# Designing a minibinder against an antibiotic biosynthesis monooxygenase

The target is the antibiotic biosynthesis monooxygenase of *Actinobacillus delphinicola*.

Target sequence: MSIVLIATIRAKAEFRDEIKTACEQMVKPSLADRGCEAYRLHLNTKDANEFVFYEVWQDASAIEAHNQSAHFQKFLSEIDGKCESVEIKELALI

Starting binder sequence: NEEEEEKEEKEERVEELLERLSKRPDGAVYKFLLENFRLHKKRVEESDDGGDIMRDFFKSLLKAIEEIGKGNEEDEDIKEILSILRELIR

Structure prediction before any mutation:
């Protein structure tokens, strides 16, 4: 059963453009990860500092491989200290 | 058994250290890692063979904290969480 993740990154205002670039750079490599079914980046239309990933993964093994990837680790390093919050939700289809 | 109890105590300590790191002014990424840790714990509870799931997660967590903790290697919470994670993945 596919797993849906919603990751919400709220940038500090002074780092907003840098965070946007880091988020954008995640899309293509993550789409190539084994078991990635969707990986889409969105901007909150009412908050220019809030970036939201919609992700669909085949299973938990795929998520874990993604979390170990060089692009994921680089992303964490690039956003560290530059965000107001970074949150994740796991969703199930009802 | 004693080995399972020691592993559980280490896992609880990792969560505690993530909570402390997440409450720091620049703790947003640690808060994200804490949320991921809790999601993986839930998957383990729902699985008959959850041990490999948590071990793989601890490998990811170790890599993340090593990378974002560069420049903070002398921090006691960082030193402790790295030490525990290295034990958990052996």
């Amino acid at each position: 059963m596919s797993i849906v993740l919603i990751a919400t990154i709220r940038a500090k205002a002074e780092f907003r453009d840098e965070i946007k670039t880091a988020c954008e750079q995640m899309v293509k490599p993550s789409l190539a990860d084994r078991g990635c079914e969707a990986y889409r980046l969105h901007l909150n239309t009412k908050d220019a500092n809030e970036f939201v990933f919609y992700e669909v993964w085949q299973d938990a093994s795929a998520i874990e491989a993604h979390n170990q990837s060089a692009h994921f680790q680089k992303f964490l390093s690039e956003i560290d200290g530059k965000c107001e919050s970074v949150e994740i939700k796991e969703l199930a289809l009802i | 058994n004693e080995e399972e109890e020691e592993k559980e105590e280490k896992e609880e300590r990792v969560e505690e250290l993530l909570e402390r790191l997440s409450k720091r002014p620049d703790g947003a990424v640690y808060k994200f890692l804490l949320e991921n840790f809790r999601l993986h714990k839930k998957r383990v509870e729902e699985s008959d063979d959850g041990g490999d799931i948590m071990r793989d997660f601890f490998k990811s967590l170790l890599k993340a904290i090593e990378e974002i903790g560069k420049g903070n290697e002398e921090d006691e919470d960082i030193k402790e969480i790295l030490s525990i994670l290295r034990e958990l993945i052996r």

All structures and effects on binding described here are computed predictions, not laboratory measurements.

## Variant 1: Asn36→Trp

The starting binder is the first reference, and its Asn36, in helix 2, rests against target Ile88. With Trp in its place, the variant is predicted to bind more weakly. Trp36 contacts target Asn67 instead, and binder Ser60 gains a hydrogen bond to target Gln68. The indole may be too bulky for the space beside Ile88.

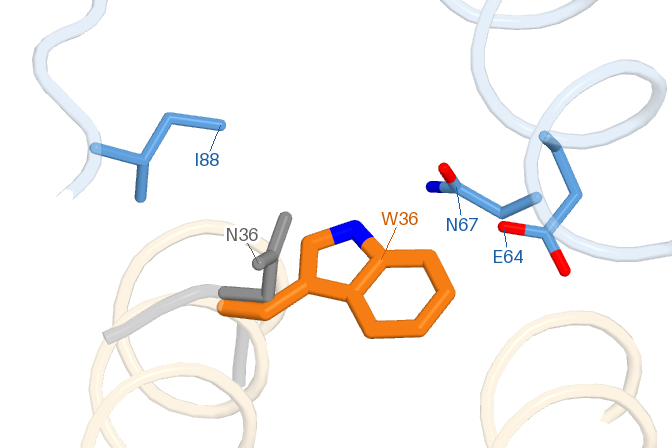
Asn36→Trp with target Glu64, Asn67 and Ile88, showing the old side chain in gray, the new in orange and target residues in blue. Each close-up shows one of several predicted models, with close polar atoms joined by dashes; some don't hold up in repeat predictions, and the text doesn't count them.

## Variant 2: Glu67→Asn

Binder Glu67, in helix 3, lies against target Ser77. Predicted affinity with Asn here is much higher, and this variant becomes the reference. Asn67 only grazes target Gln73 and Ser77, while binder Leu39 gains target Ile88 and binder Ile68 loses target Leu76. These contacts hardly explain the gain, though removing a negative charge may suit an acidic target surface.

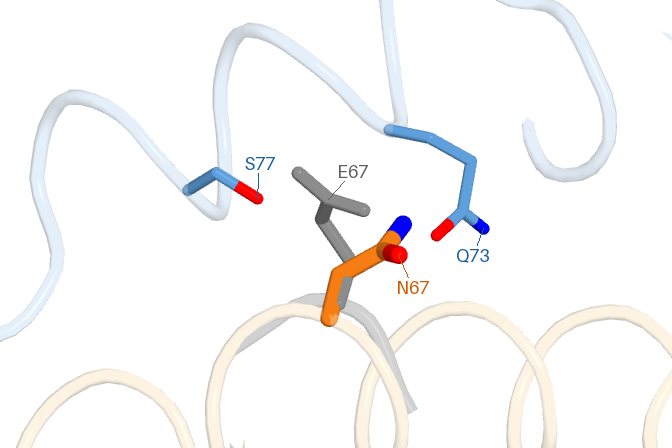
Glu67→Asn with target Gln73 and Ser77.

## Variant 3: Val29→Thr, Phe32→Leu, Lys63→Gln

Binder Val29 contacts target Leu76, Ile79 and Asp80; Phe32 sits among target Phe72, Leu76, Val86 and Ile88; and Lys63 meets target Gln73. The substitutions together make the binder far inferior to the reference in modelled binding. Thr29 hydrogen-bonds to Asp80 but loses Ile79, Leu32 loses Phe72, and Gln63 keeps its partner. Poorer filling of the hydrophobic patch is a plausible cause, although no substitution is isolated.

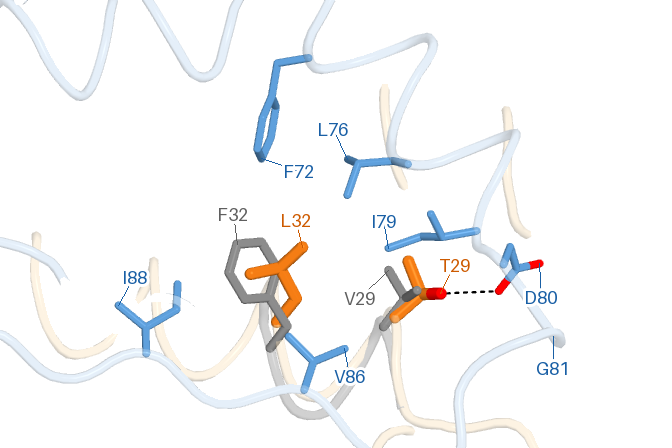
Phe32→Leu and Val29→Thr with target Phe72, Leu76, Ile79, Asp80, Val86 and Ile88.

## Variant 4: Asn36→Gln

Binder Asn36, beside target Ile88, is lengthened by one methylene group. The expected result is impaired binding, so the reference stands. Gln36 still touches Ile88, and the contacts offer no explanation.

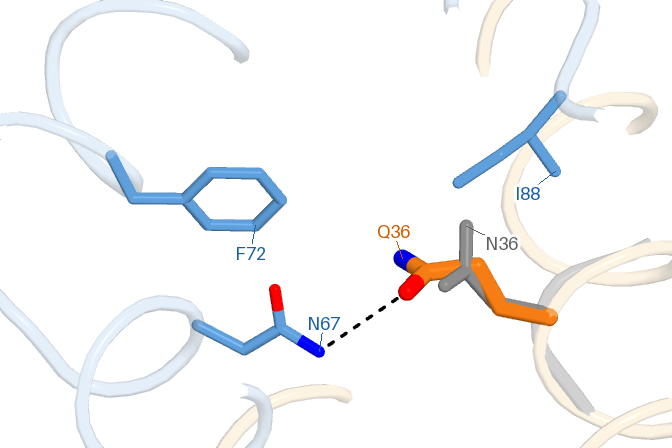
Asn36→Gln with target Asn67, Phe72 and Ile88.

## Variant 5: Asp26→Asn, Ser47→Met, Asp56→Met

Binder loop residue Asp26 forms a salt bridge with target Lys12 and touches Gly81. Ser47, in another loop, has no lasting contact, while Asp56 in helix 3 lies against target Glu64 and makes a backbone hydrogen bond with Gln68. Carrying these substitutions, the binder improves in predicted binding and becomes the reference.

Asn26 holds Lys12 through a hydrogen bond, Met47 reaches target Ala60, and Met56 preserves both contacts. Binder His40 now packs against Glu64, while binder Ser60 loses its hydrogen bond to that residue. Relief of repulsion between Asp56 and Glu64 may contribute, but the three effects cannot be separated.

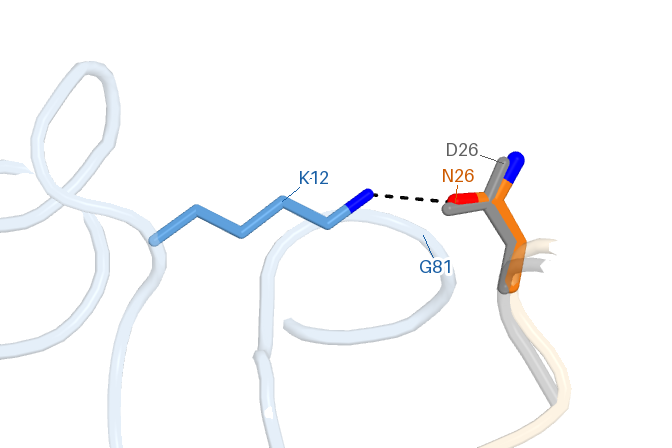
Asp26→Asn with target Lys12 and Gly81.

## Variant 6: Lys31→Asp

Binder Lys31, in helix 2, has no persistent target partner. The Asp variant is predicted to bind less tightly than the reference and is set aside. Asp31 merely brushes target Val86. Aspartate is a poor helix former, and its charge may be unwelcome near the target's glutamate-rich strand.

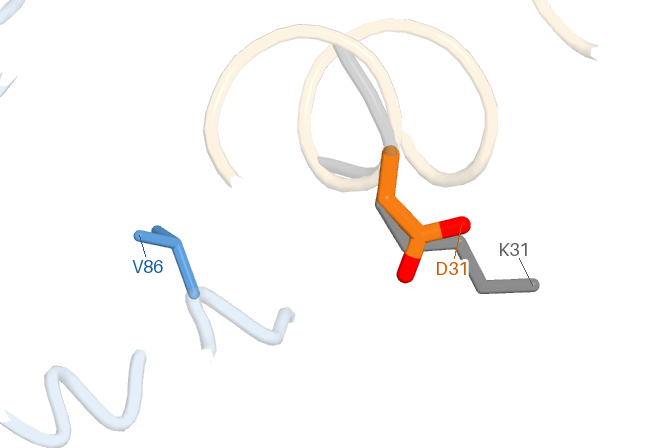
Lys31→Asp with target Val86.

## Variant 7: Glu35→Arg, Ile53→Thr, Ser60→Arg

Binder Glu35 hydrogen-bonds to the backbone of target Ile88, and Ile53 covers target Ala60, Ser61 and Glu64. Ser60 nestles against target Asn67 and Gln68, with a backbone hydrogen bond to Gln73. Computed affinity is far lower than that of the reference.

The binder shifts on the target. Arg35 forms a salt bridge with target Glu90 and Arg60 hydrogen-bonds to Gln68, but Thr53 disengages, and binder Asn36 and Leu39 both lose Ile88. The new polar pairs apparently cannot offset the disturbed packing.

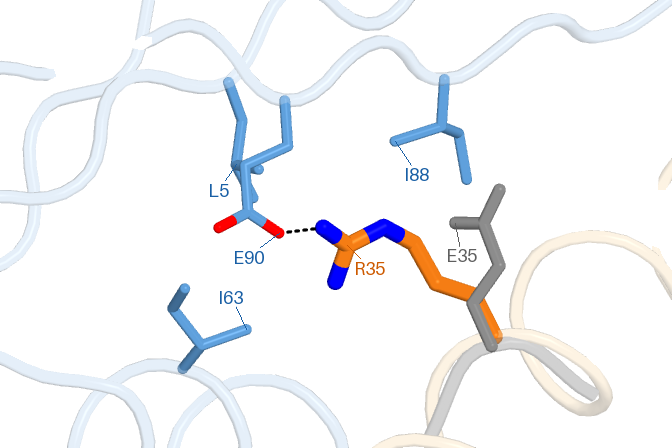
Glu35→Arg with target Leu5, Ile63, Ile88 and Glu90, with the reference superposed on the variant's pose.

## Variant 8: Glu35→Gln, His40→Ala

In helix 2, Glu35 bonds to the backbone of target Ile88, while His40 both touches and hydrogen-bonds to target Glu64. The pair of substitutions makes the binder superior in modelled binding, and it becomes the reference.

Gln35 retains the backbone bond and adds contact with target Glu87. Ala40 scarcely reaches Glu64, which now forms a salt bridge with binder Arg43. Binder Met56 gains target Ala65, while Met47 loses target Ala60. A neutral amide probably suits the acidic strand, and the smaller Ala40 may leave room for Arg43; either could account for the gain.

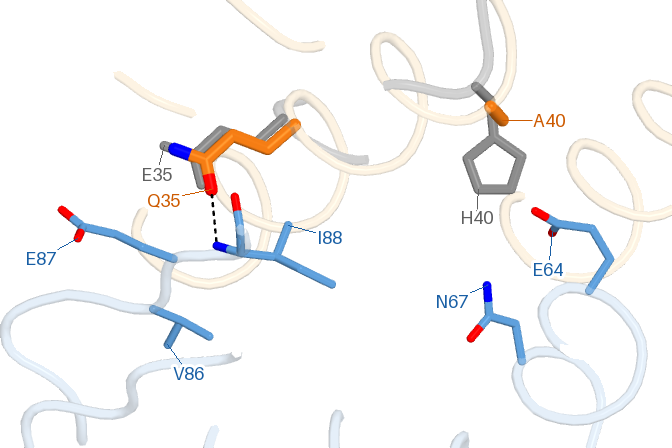
Glu35→Gln and His40→Ala with target Glu64, Asn67, Val86, Glu87 and Ile88.

## Variant 9: Glu2→Met, Phe57→Leu

Binder Glu2, in helix 1, makes no stable contact, and Phe57, in helix 3, leans on target Glu64. The substitutions have essentially no net effect on predicted binding, and the reference is retained. Met2 stays off the interface and Leu57 keeps Glu64, suggesting that this contact needs no aromatic ring.

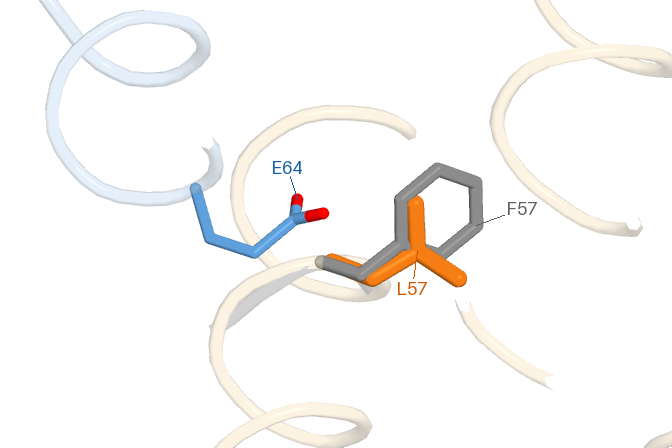
Phe57→Leu with target Glu64.

## Variant 10: Asn36→Gln

Binder Asn36, still against target Ile88, is replaced by Gln in the current reference. This time, expected binding is about unchanged, and Asn stays. Gln36 again preserves the contact. The contrast with variant 4 suggests that the cost depends on the surrounding sequence.

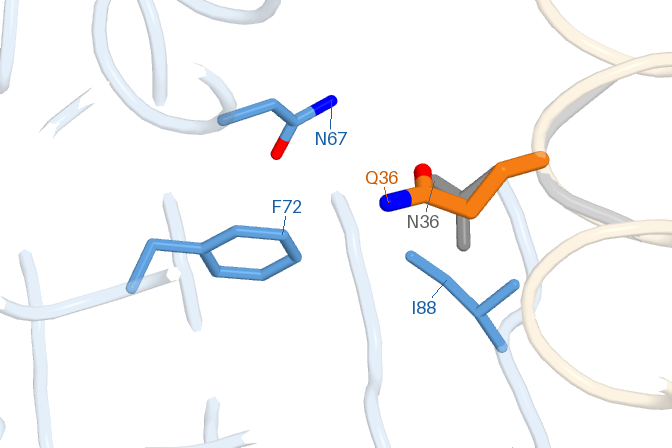
Asn36→Gln with target Asn67, Phe72 and Ile88.

## Variant 11: Ala28→Phe, Lys59→Arg, Asn67→Thr

Binder Ala28, in helix 2, fits against target Cys83 and Ser85. Lys59 just reaches target Gln68, and Asn67 skims target Gln73 and Ser77. The variant is predicted to bind much more weakly than the reference. Phe28 trades Cys83 for target Glu84, whereas Arg59 and Thr67 remain peripheral. Crowding at position 28 is plausible, but the other substitutions may share responsibility.

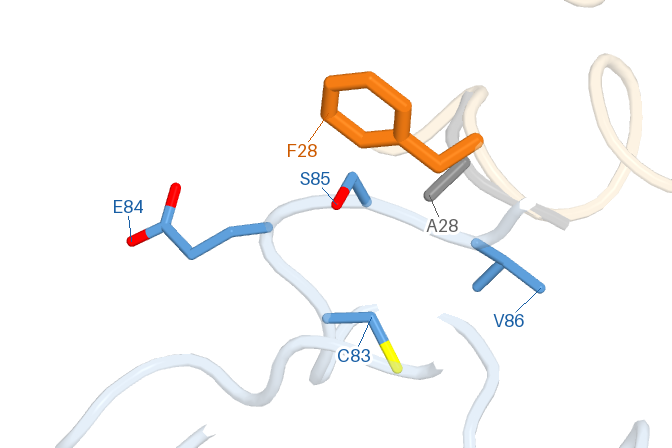
Ala28→Phe with target Cys83, Glu84, Ser85 and Val86.

## Variant 12: Lys41→Arg

Binder Lys41, in helix 2, has no regular contact with the target. Computed affinity with Arg is similar, and the reference stands. Arg41 also stays clear of the target, so exchanging one positive side chain for another probably matters little.

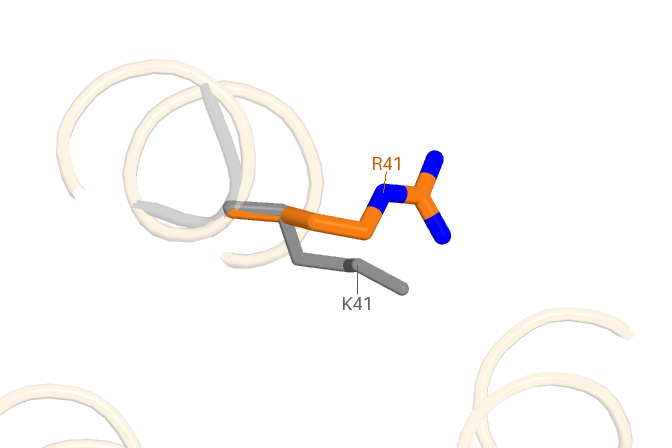
Lys41→Arg, with no target residue near enough to draw.

## Variant 13: Lys63→Gln, Ile68→Leu

In helix 3, Lys63 contacts target Gln73 and Ile68 contacts target Asp80. The substitutions leave the binder on par with the reference in modelled binding and are not kept. Both new side chains retain their partners. This tolerance of Gln63 points toward positions 29 and 32 as the likelier source of the loss in variant 3.

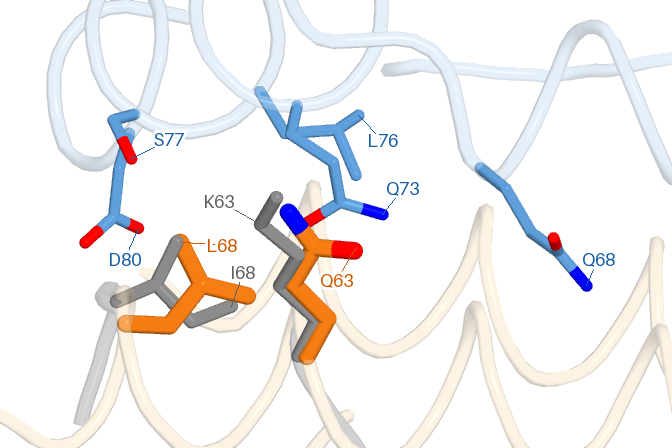
Ile68→Leu and Lys63→Gln with target Gln68, Gln73, Leu76, Ser77 and Asp80.

## Variant 14: Arg43→Pro, Ser60→Lys, Lys63→Met

Binder Arg43 forms salt bridges with target Glu64 and Glu90. Ser60 meets target Asn67, Gln68 and Gln73, and Lys63 also touches Gln73. A large impairment of binding is predicted.

Pro43 and Met63 make no lasting contacts, and Lys60 keeps only Gln68. The binder moves, pulling its Gln35, Asn36 and Leu39 off target Ile88. Proline removes both salt bridges and may distort helix 2. The movement also resembles that in variant 7, hinting that a long side chain at position 60 displaces the binder.

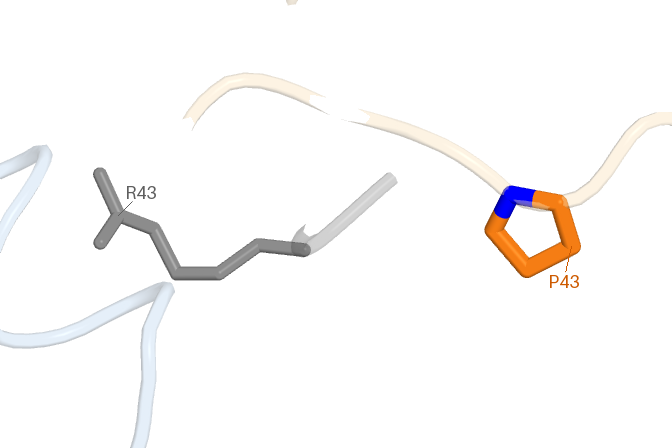
Arg43→Pro with the reference superposed on the variant's pose and no target residue near enough to draw.

## Variant 15: Ala28→Arg, Ser60→Thr

Binder Ala28 adjoins target Cys83 and Ser85, while Ser60 contacts target Asn67, Gln68 and Gln73. Carrying both substitutions, the binder is strongly impaired in predicted binding. Arg28 hydrogen-bonds to the backbone of target Glu84 but loses Cys83, Thr60 loses Gln68, and binder Asn26 releases target Lys12 and Gly81. Both sites may lack room for larger residues, though neither is tested alone.

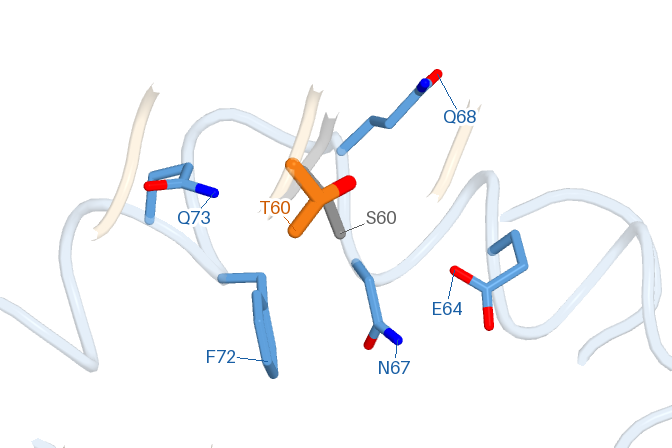
Ser60→Thr with target Glu64, Asn67, Gln68, Phe72 and Gln73.

## Variant 16: Tyr30→Val, Asn36→Gln

In helix 2, Tyr30 has no consistent target partner, and Asn36 abuts target Ile88. Variant and reference are expected to bind about equally, so neither substitution is kept. Val30 remains out of contact and Gln36 holds Ile88, consistent with variant 10.

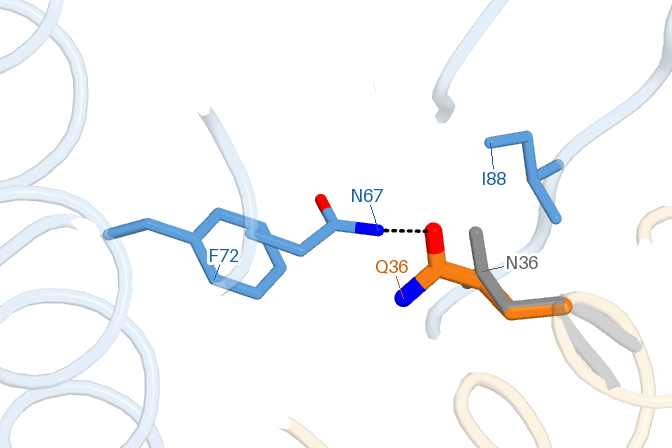
Asn36→Gln with target Asn67, Phe72 and Ile88.

## Variant 17: Asp52→Glu, Phe57→Leu, Lys59→Arg

In helix 3, Asp52 makes no sustained contact, Phe57 touches target Glu64, and Lys59 grazes target Gln68. Predicted affinity is similar to that of the reference, which is retained. The new residues repeat these contacts, probably because each keeps its predecessor's charge or hydrophobicity. Arg59 therefore seems an unlikely cause of the loss in variant 11.

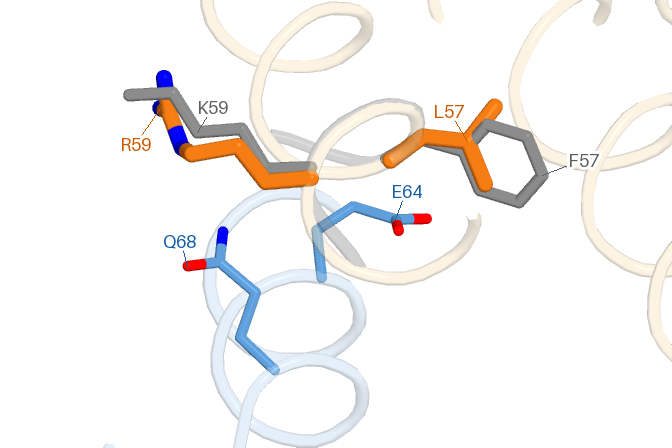
Phe57→Leu and Lys59→Arg with target Glu64 and Gln68.

## What the predictions favor

The best design is variant 8, which carries Asp26→Asn, Glu35→Gln, His40→Ala, Ser47→Met, Asp56→Met and Glu67→Asn. It is predicted to bind far better than the starting binder, with a confidently modelled interface.

Final binder sequence: NEEEEEKEEKEERVEELLERLSKRPNGAVYKFLLQNFRLAKKRVEEMDDGGDIMRMFFKSLLKAIENIGKGNEEDEDIKEILSILRELIR

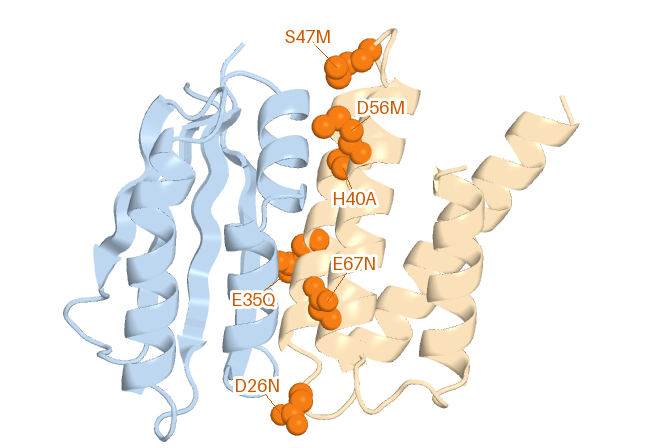
The final complex, with the target in pale blue, the binder in pale orange and side chains that differ from the start as orange spheres.

The predictions favor a hydrophobic center in helix 2, with binder Phe32 against target Phe72, Leu76, Val86 and Ile88, Val29 against target Ile79, and Leu39 against Ile88. Around it, neutral amides suit binder positions 26, 35, 36 and 67, while Arg43 pairs with target Glu64 and Glu90. In helix 3, nonpolar residues at 53, 56 and 57 cover the target helix from Ala60 to Ala65.

Every improvement removes at least one acidic binder residue, suggesting that this target favors less negative charge facing it. Binder Ala28 and Ser60 are best left small, although that evidence comes from combined substitutions. The predictions argue against Trp at 36, Asp at 31 and, less directly, Pro at 43 or smaller hydrophobic coverage at 29 and 32. New hydrogen bonds or salt bridges do not appear to repay lost packing.